Varying a minibinder against xanthine phosphoribosyltransferase

The target is a bacterial xanthine phosphoribosyltransferase: MKLLKDKILSAGNLIGKDVIKVDNFLNHQIDIELFNEMGKEFQKRFKNKEINKILTVEASGIGIACIVAQYFNNCPVVFAKKHEAVNMDMDTYESEVYSFTKKKSYKVRVSKKFINEGDKILIIDDFLANGQAVLGLANIVKQGSGEIAGVGIAIEKSFQEGRKKIEDIGIQVESLARIKGFENNTIIFHE

The starting binder has this sequence: MEAFDYLEEKLGMTKDEIEELYELAQEEGSAEFYEMFSRVVEKLSEEELEEALDFFSGAFNHGDDHEDDEILDGLIEVSEEELERKQQ

Every structure here, and every verdict on whether a substitution helps, hurts or preserves binding, is computed rather than measured.

Is the binder predicted to attach better after D73Q? Yes, it is. Asp73, in the binder's fifth helix, forms a salt bridge with the target's Lys21. Glutamine gives up the charge but stays against Lys21 and also reaches the target's Ile15, which suggests that packing matters more here than an ion pair. The variant becomes the incumbent, the design that trials build on and are compared with.

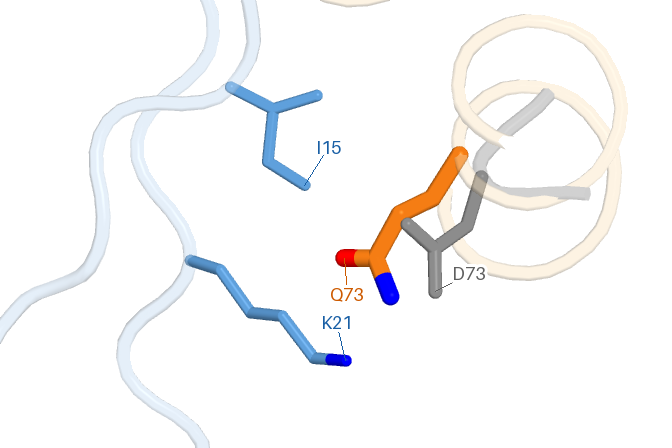
D73Q beside the target's Ile15 and Lys21, with the old side chain gray, the new one orange and target residues blue. Only one of the repeated predictions is pictured each time, with dashes for its possible hydrogen bonds; the text counts only contacts that most of the models share.

Is D64L neutral for predicted binding? No, it is highly detrimental. From a binder loop, Asp64 hydrogen-bonds to the target's backbone along Ala129, Asn130, Gly131 and Gln132. A carboxylate suits a run of backbone amides, and leucine's side chain cannot bond to them. That is the likely cause, though the variant cannot be placed reliably on the target. Asp64 stays.

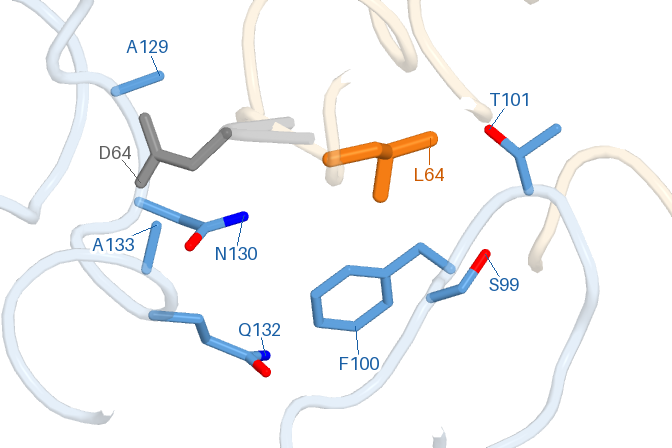
D64L laid onto the earlier design's pose, near target residues including Ala129, Asn130 and Gln132.

Do E2K and I71E together impair modelled binding? Yes, severely. In the incumbent, Glu2 in the opening loop hydrogen-bonds to the target's Tyr98 and lies against its Phe100 and Lys103, while Ile71 in the fifth helix rests on the target's Thr101. The variant yields no trustworthy complex. A positive charge near Lys103 or a carboxylate in place of a hydrophobic contact could each be responsible, and both are dropped.

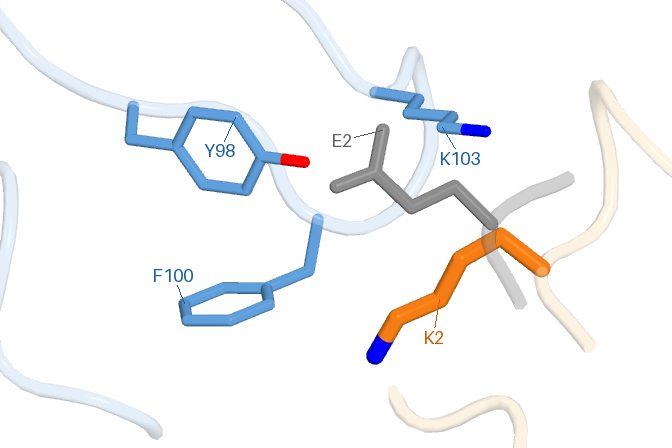
E2K with the target's Tyr98, Phe100 and Lys103.

Does D65E reduce the predicted affinity? Yes, it does. The binder's loop residue Asp65 makes a salt bridge to the target's Lys82 and both hydrogen-bonds and packs with its Tyr106. Glutamate keeps all of this, although the binder's Gln73 loses touch with the target's Ile15. The local contacts do not explain the decline; perhaps the longer side chain fits less comfortably. Asp65 remains.

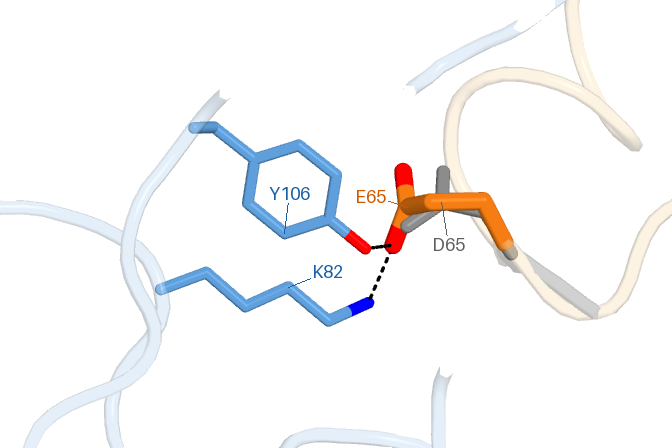
D65E with the target's Lys82 and Tyr106.

Does F4E strengthen binding in the model? No, binding is predicted to weaken. Whether phenylalanine or glutamate, this first-helix residue only grazes the target's Thr101, Lys102 and Lys103, so the interface offers no clear reason. The ring may help support the binder's own fold, and Phe4 is retained.

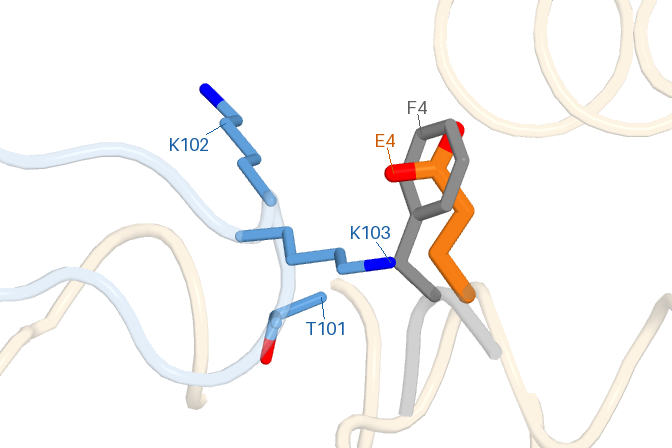
F4E with the target's Thr101, Lys102 and Lys103.

Is G63T harmful or helpful? Helpful, according to the prediction. Gly63, in the binder loop, scarcely meets the target's Ala129 and Asn130, and threonine adds only a faint approach to its Thr101. Elsewhere, the binder's Glu67 gains a hydrogen bond to the target's His83, while the binder's Asp64 and Gln73 shed some packing. Replacing a flexible glycine may steady the loop. G63T joins the incumbent.

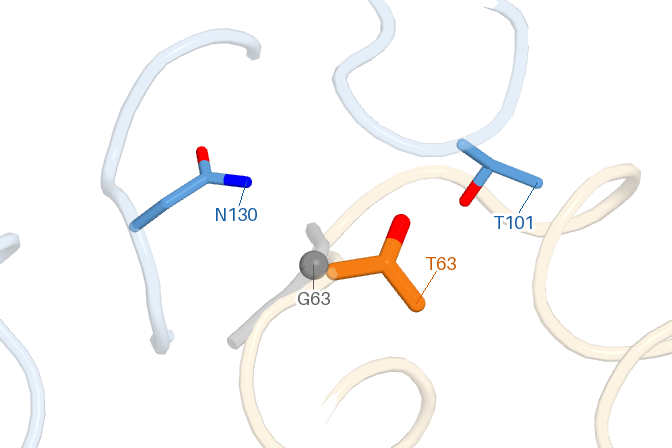
G63T with the target's Thr101 and Asn130.

After N61S, is the binder expected to attach better? No, less well. Asn61, in its fourth helix, hydrogen-bonds to the target's Lys157 and to the backbone of the target's Asp18. Serine preserves the contacts with the target's Phe159 and Gln160 but loses those bonds, probably because it is too short to span the gap. New contacts elsewhere do not compensate, so Asn61 stays.

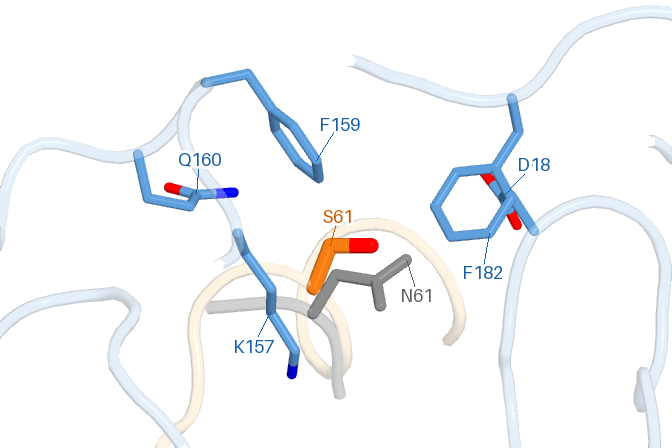
N61S with the target's Asp18, Lys157, Phe159, Gln160 and Phe182.

Is the combination of E67Q and L72S neutral for computed binding? No, it is strongly detrimental. Both sit in the binder's fifth helix. Position 67 loses its charge and switches its hydrogen bond from the target's His83 to its Lys102, while position 72 trades packing against the target's Thr101 for a hydrogen bond to it. The lost charge, the lost hydrophobic bulk or both may matter. Neither substitution is kept.

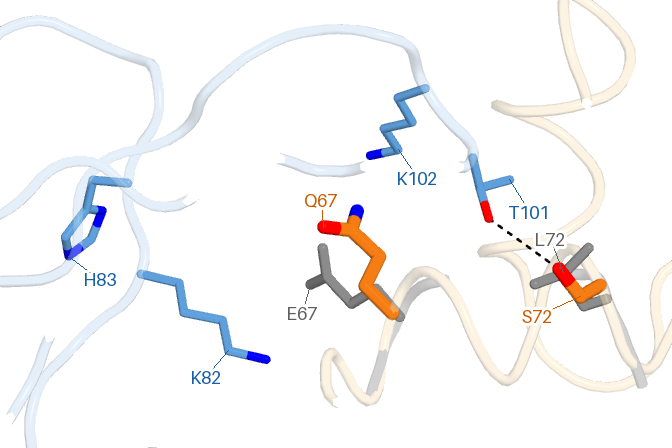
E67Q and L72S with the target's Lys82, His83, Thr101 and Lys102.

Do E2S and Q73Y together impair predicted binding? No, they improve it. The binder's Ser2 still touches the target's Lys103 but leaves its Phe100, and the neighboring binder residue Ala3 gains a backbone-to-backbone hydrogen bond with the target's Thr101. At position 73, tyrosine covers the target's Ile15 and Lys21, where the incumbent's glutamine reaches only Lys21. A closer backbone fit and broader packing are both plausible causes, and the trial cannot separate them. Both substitutions are carried forward.

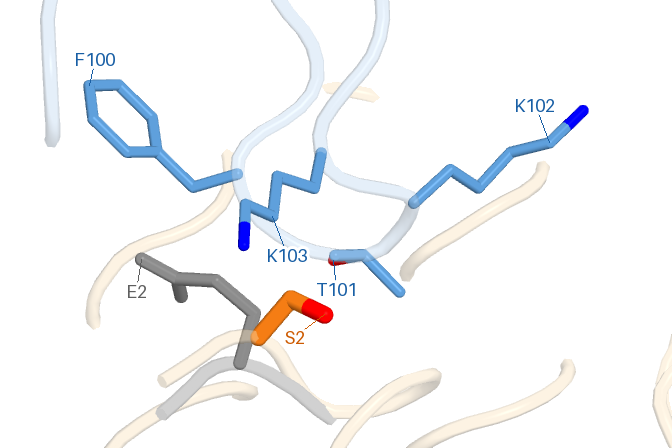
E2S with the target's Phe100, Thr101, Lys102 and Lys103.

Does F60A reduce the expected affinity? No, it leaves it about as it is. Phe60, in the binder's fourth helix, leans on the target's Val19. Alanine still does so, and its backbone gains a hydrogen bond to the target's Lys157. The binder's Tyr73 also comes into contact with Val19, possibly making up for the missing ring. With no clear gain, the incumbent keeps Phe60.

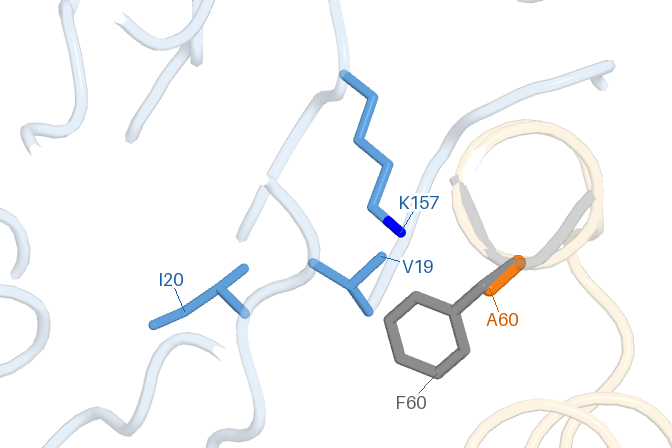
F60A with the target's Val19, Ile20 and Lys157.

Does S2M strengthen predicted binding? No, it weakens it. The binder's Ser2 touches only the target's Lys103, whereas methionine spreads onto its Tyr98 and Phe100 as well. However, the target's Thr101 loses its backbone hydrogen bond with the binder's Ala3 and its packing with the binder's Phe4. The extra side-chain contact seems to cost a better fit next door. Ser2 stays.

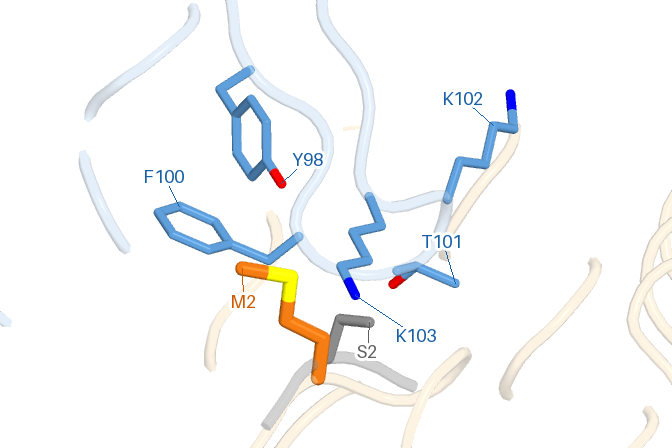
S2M with target residues including Tyr98, Phe100, Thr101 and Lys103.

Is pairing S57K with T63I harmful or helpful? Very harmful, the prediction says. Ser57, in the binder's fourth helix, hardly reaches the target's Asp18 and Val19, while lysine lies against both and forms a salt bridge with Asp18. The binder's Ile63, like Thr63, only skims the target, but its neighbors adjust: His62 loses packing with the target's Glu161, and Asp64 exchanges contact with the target's Leu128 for others. The loop may be disturbed, yet the contacts neither explain so large a drop nor assign the blame. Both substitutions are discarded.

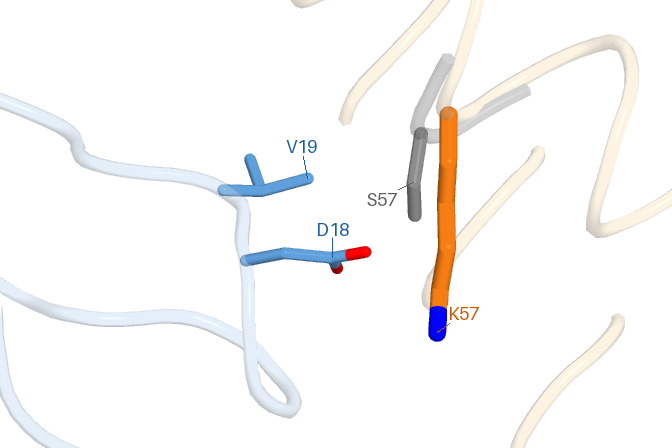
S57K with the target's Asp18 and Val19.

With D68I, does the modelled binder attach better? No, it attaches less well. Asp68, in the fifth helix, hydrogen-bonds to the target's Ser99 and Thr101. Isoleucine's side chain cannot, and it settles against the target's Lys82, Lys102 and Tyr106 instead. The binder's Ala3 and Phe4 also lose their backbone bonds to Thr101, suggesting that aspartate helps align this whole patch. Asp68 is retained.

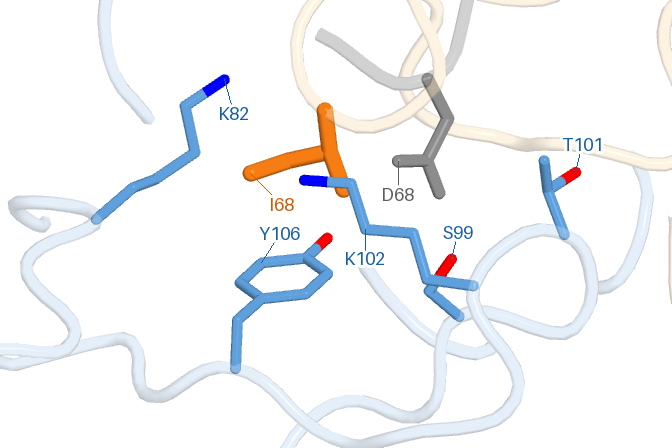
D68I with the target's Lys82, Ser99, Thr101, Lys102 and Tyr106.

Is H62I neutral as far as predicted binding goes? No, it is very detrimental. His62, at the end of the binder's fourth helix, nestles among the target's Phe100, Asn130, Gln160 and Glu161, and hydrogen-bonds to Glu161. Isoleucine keeps the backbone bonds to Asn130 but loses the packing there and all contact with Glu161. The binder's Asn61 also loses its bond to the target's Lys157. The site appears to need a side chain that both packs and hydrogen-bonds, and His62 stays.

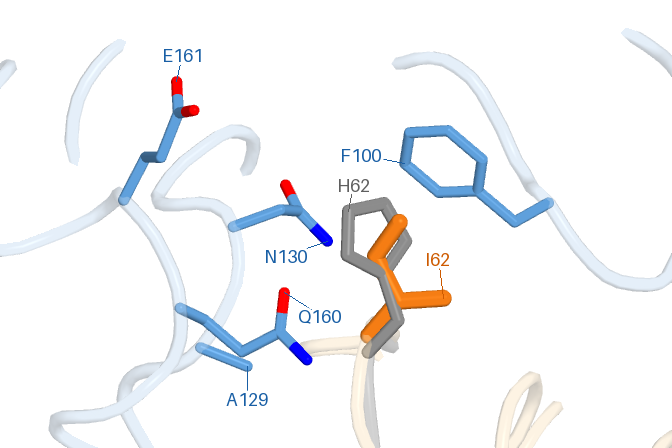
H62I with the target's Phe100, Ala129, Asn130, Gln160 and Glu161.

Does D68E impair computed binding? Yes, badly. Like the binder's Asp68, glutamate hydrogen-bonds to the target's Ser99 and Thr101, and it adds bonds to the target's backbone at Phe100 and Thr101. But the start of the binder shifts, with Ser2 leaving the target's Lys103 and Ala3 moving its backbone bond from Thr101 to Phe100. Since isoleucine also disrupts the Ala3 pairing, aspartate's short reach probably matters along with its polarity. The incumbent is unchanged.

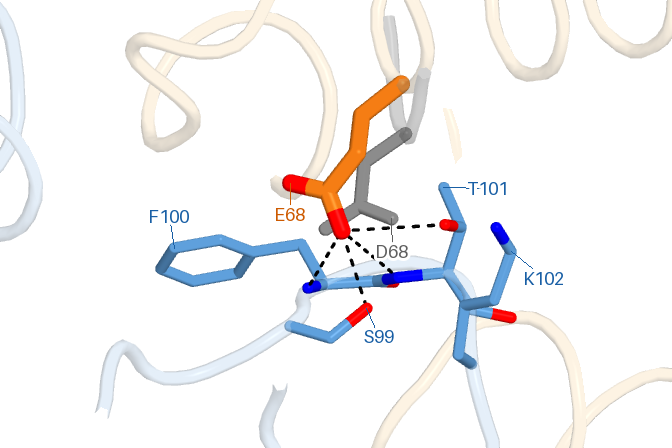
D68E with the target's Ser99, Phe100, Thr101 and Lys102.

Does I71F lower the predicted affinity? No, it raises it. In the incumbent, Ile71 of the fifth helix only brushes the target's Thr101, whereas phenylalanine packs against it, presumably because the larger ring closes a gap. The binder's Tyr73 also gains contact with the target's Val19. I71F is kept.

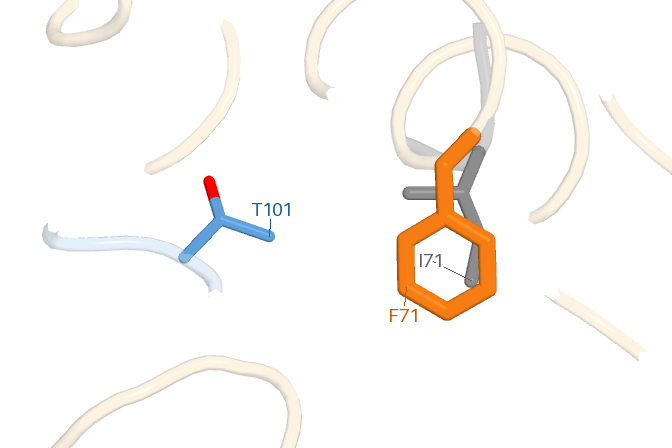
I71F with the target's Thr101.

The best design overall carries E2S, G63T, I71F and D73Y (by way of glutamine), and is predicted to bind far better than the start, with a confidently modelled interface. Its sequence is: MSAFDYLEEKLGMTKDEIEELYELAQEEGSAEFYEMFSRVVEKLSEEELEEALDFFSGAFNHTDDHEDDEFLYGLIEVSEEELERKQQ

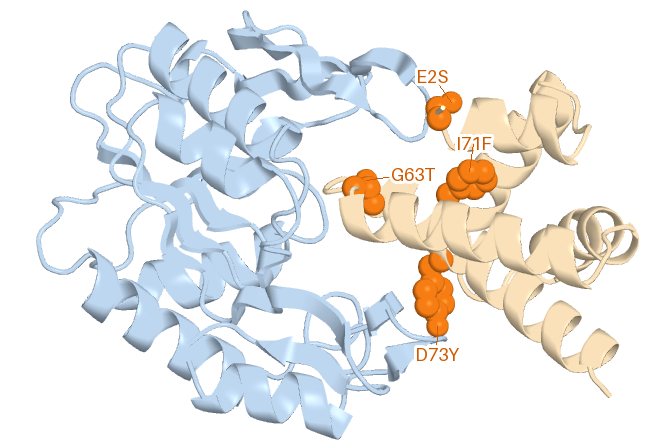
The whole final complex, with the target pale blue, the binder pale orange and side chains that differ from the start as orange spheres.

So what does this target want from a binder? The predictions favor a precisely fitted polar center. The binder's Asn61 bridges the target's Asp18 and Lys157, its His62 packs and bonds with the target's Glu161, and its Asp64 grips the target's backbone from Ala129 to Gly131. Short carboxylates are also preferred at binder position 65, facing the target's Lys82 and Tyr106, and at 68, facing its Ser99 and Thr101.

Around that center, they favor an aromatic ring at binder position 71 against the target's Thr101, threonine over glycine at 63, and phenylalanine over glutamate at 4. A small residue at 2 and tyrosine at 73 do well together, Glu67 and Leu72 are best kept as a pair, and position 60 tolerates alanine. The predictions argue against putting hydrophobic residues at 62, 64 or 68, shortening Asn61, or lengthening Asp65 or Asp68 to glutamate. They also disfavor extra side-chain contacts that come at the cost of the binder's backbone pairing with the target's Thr101.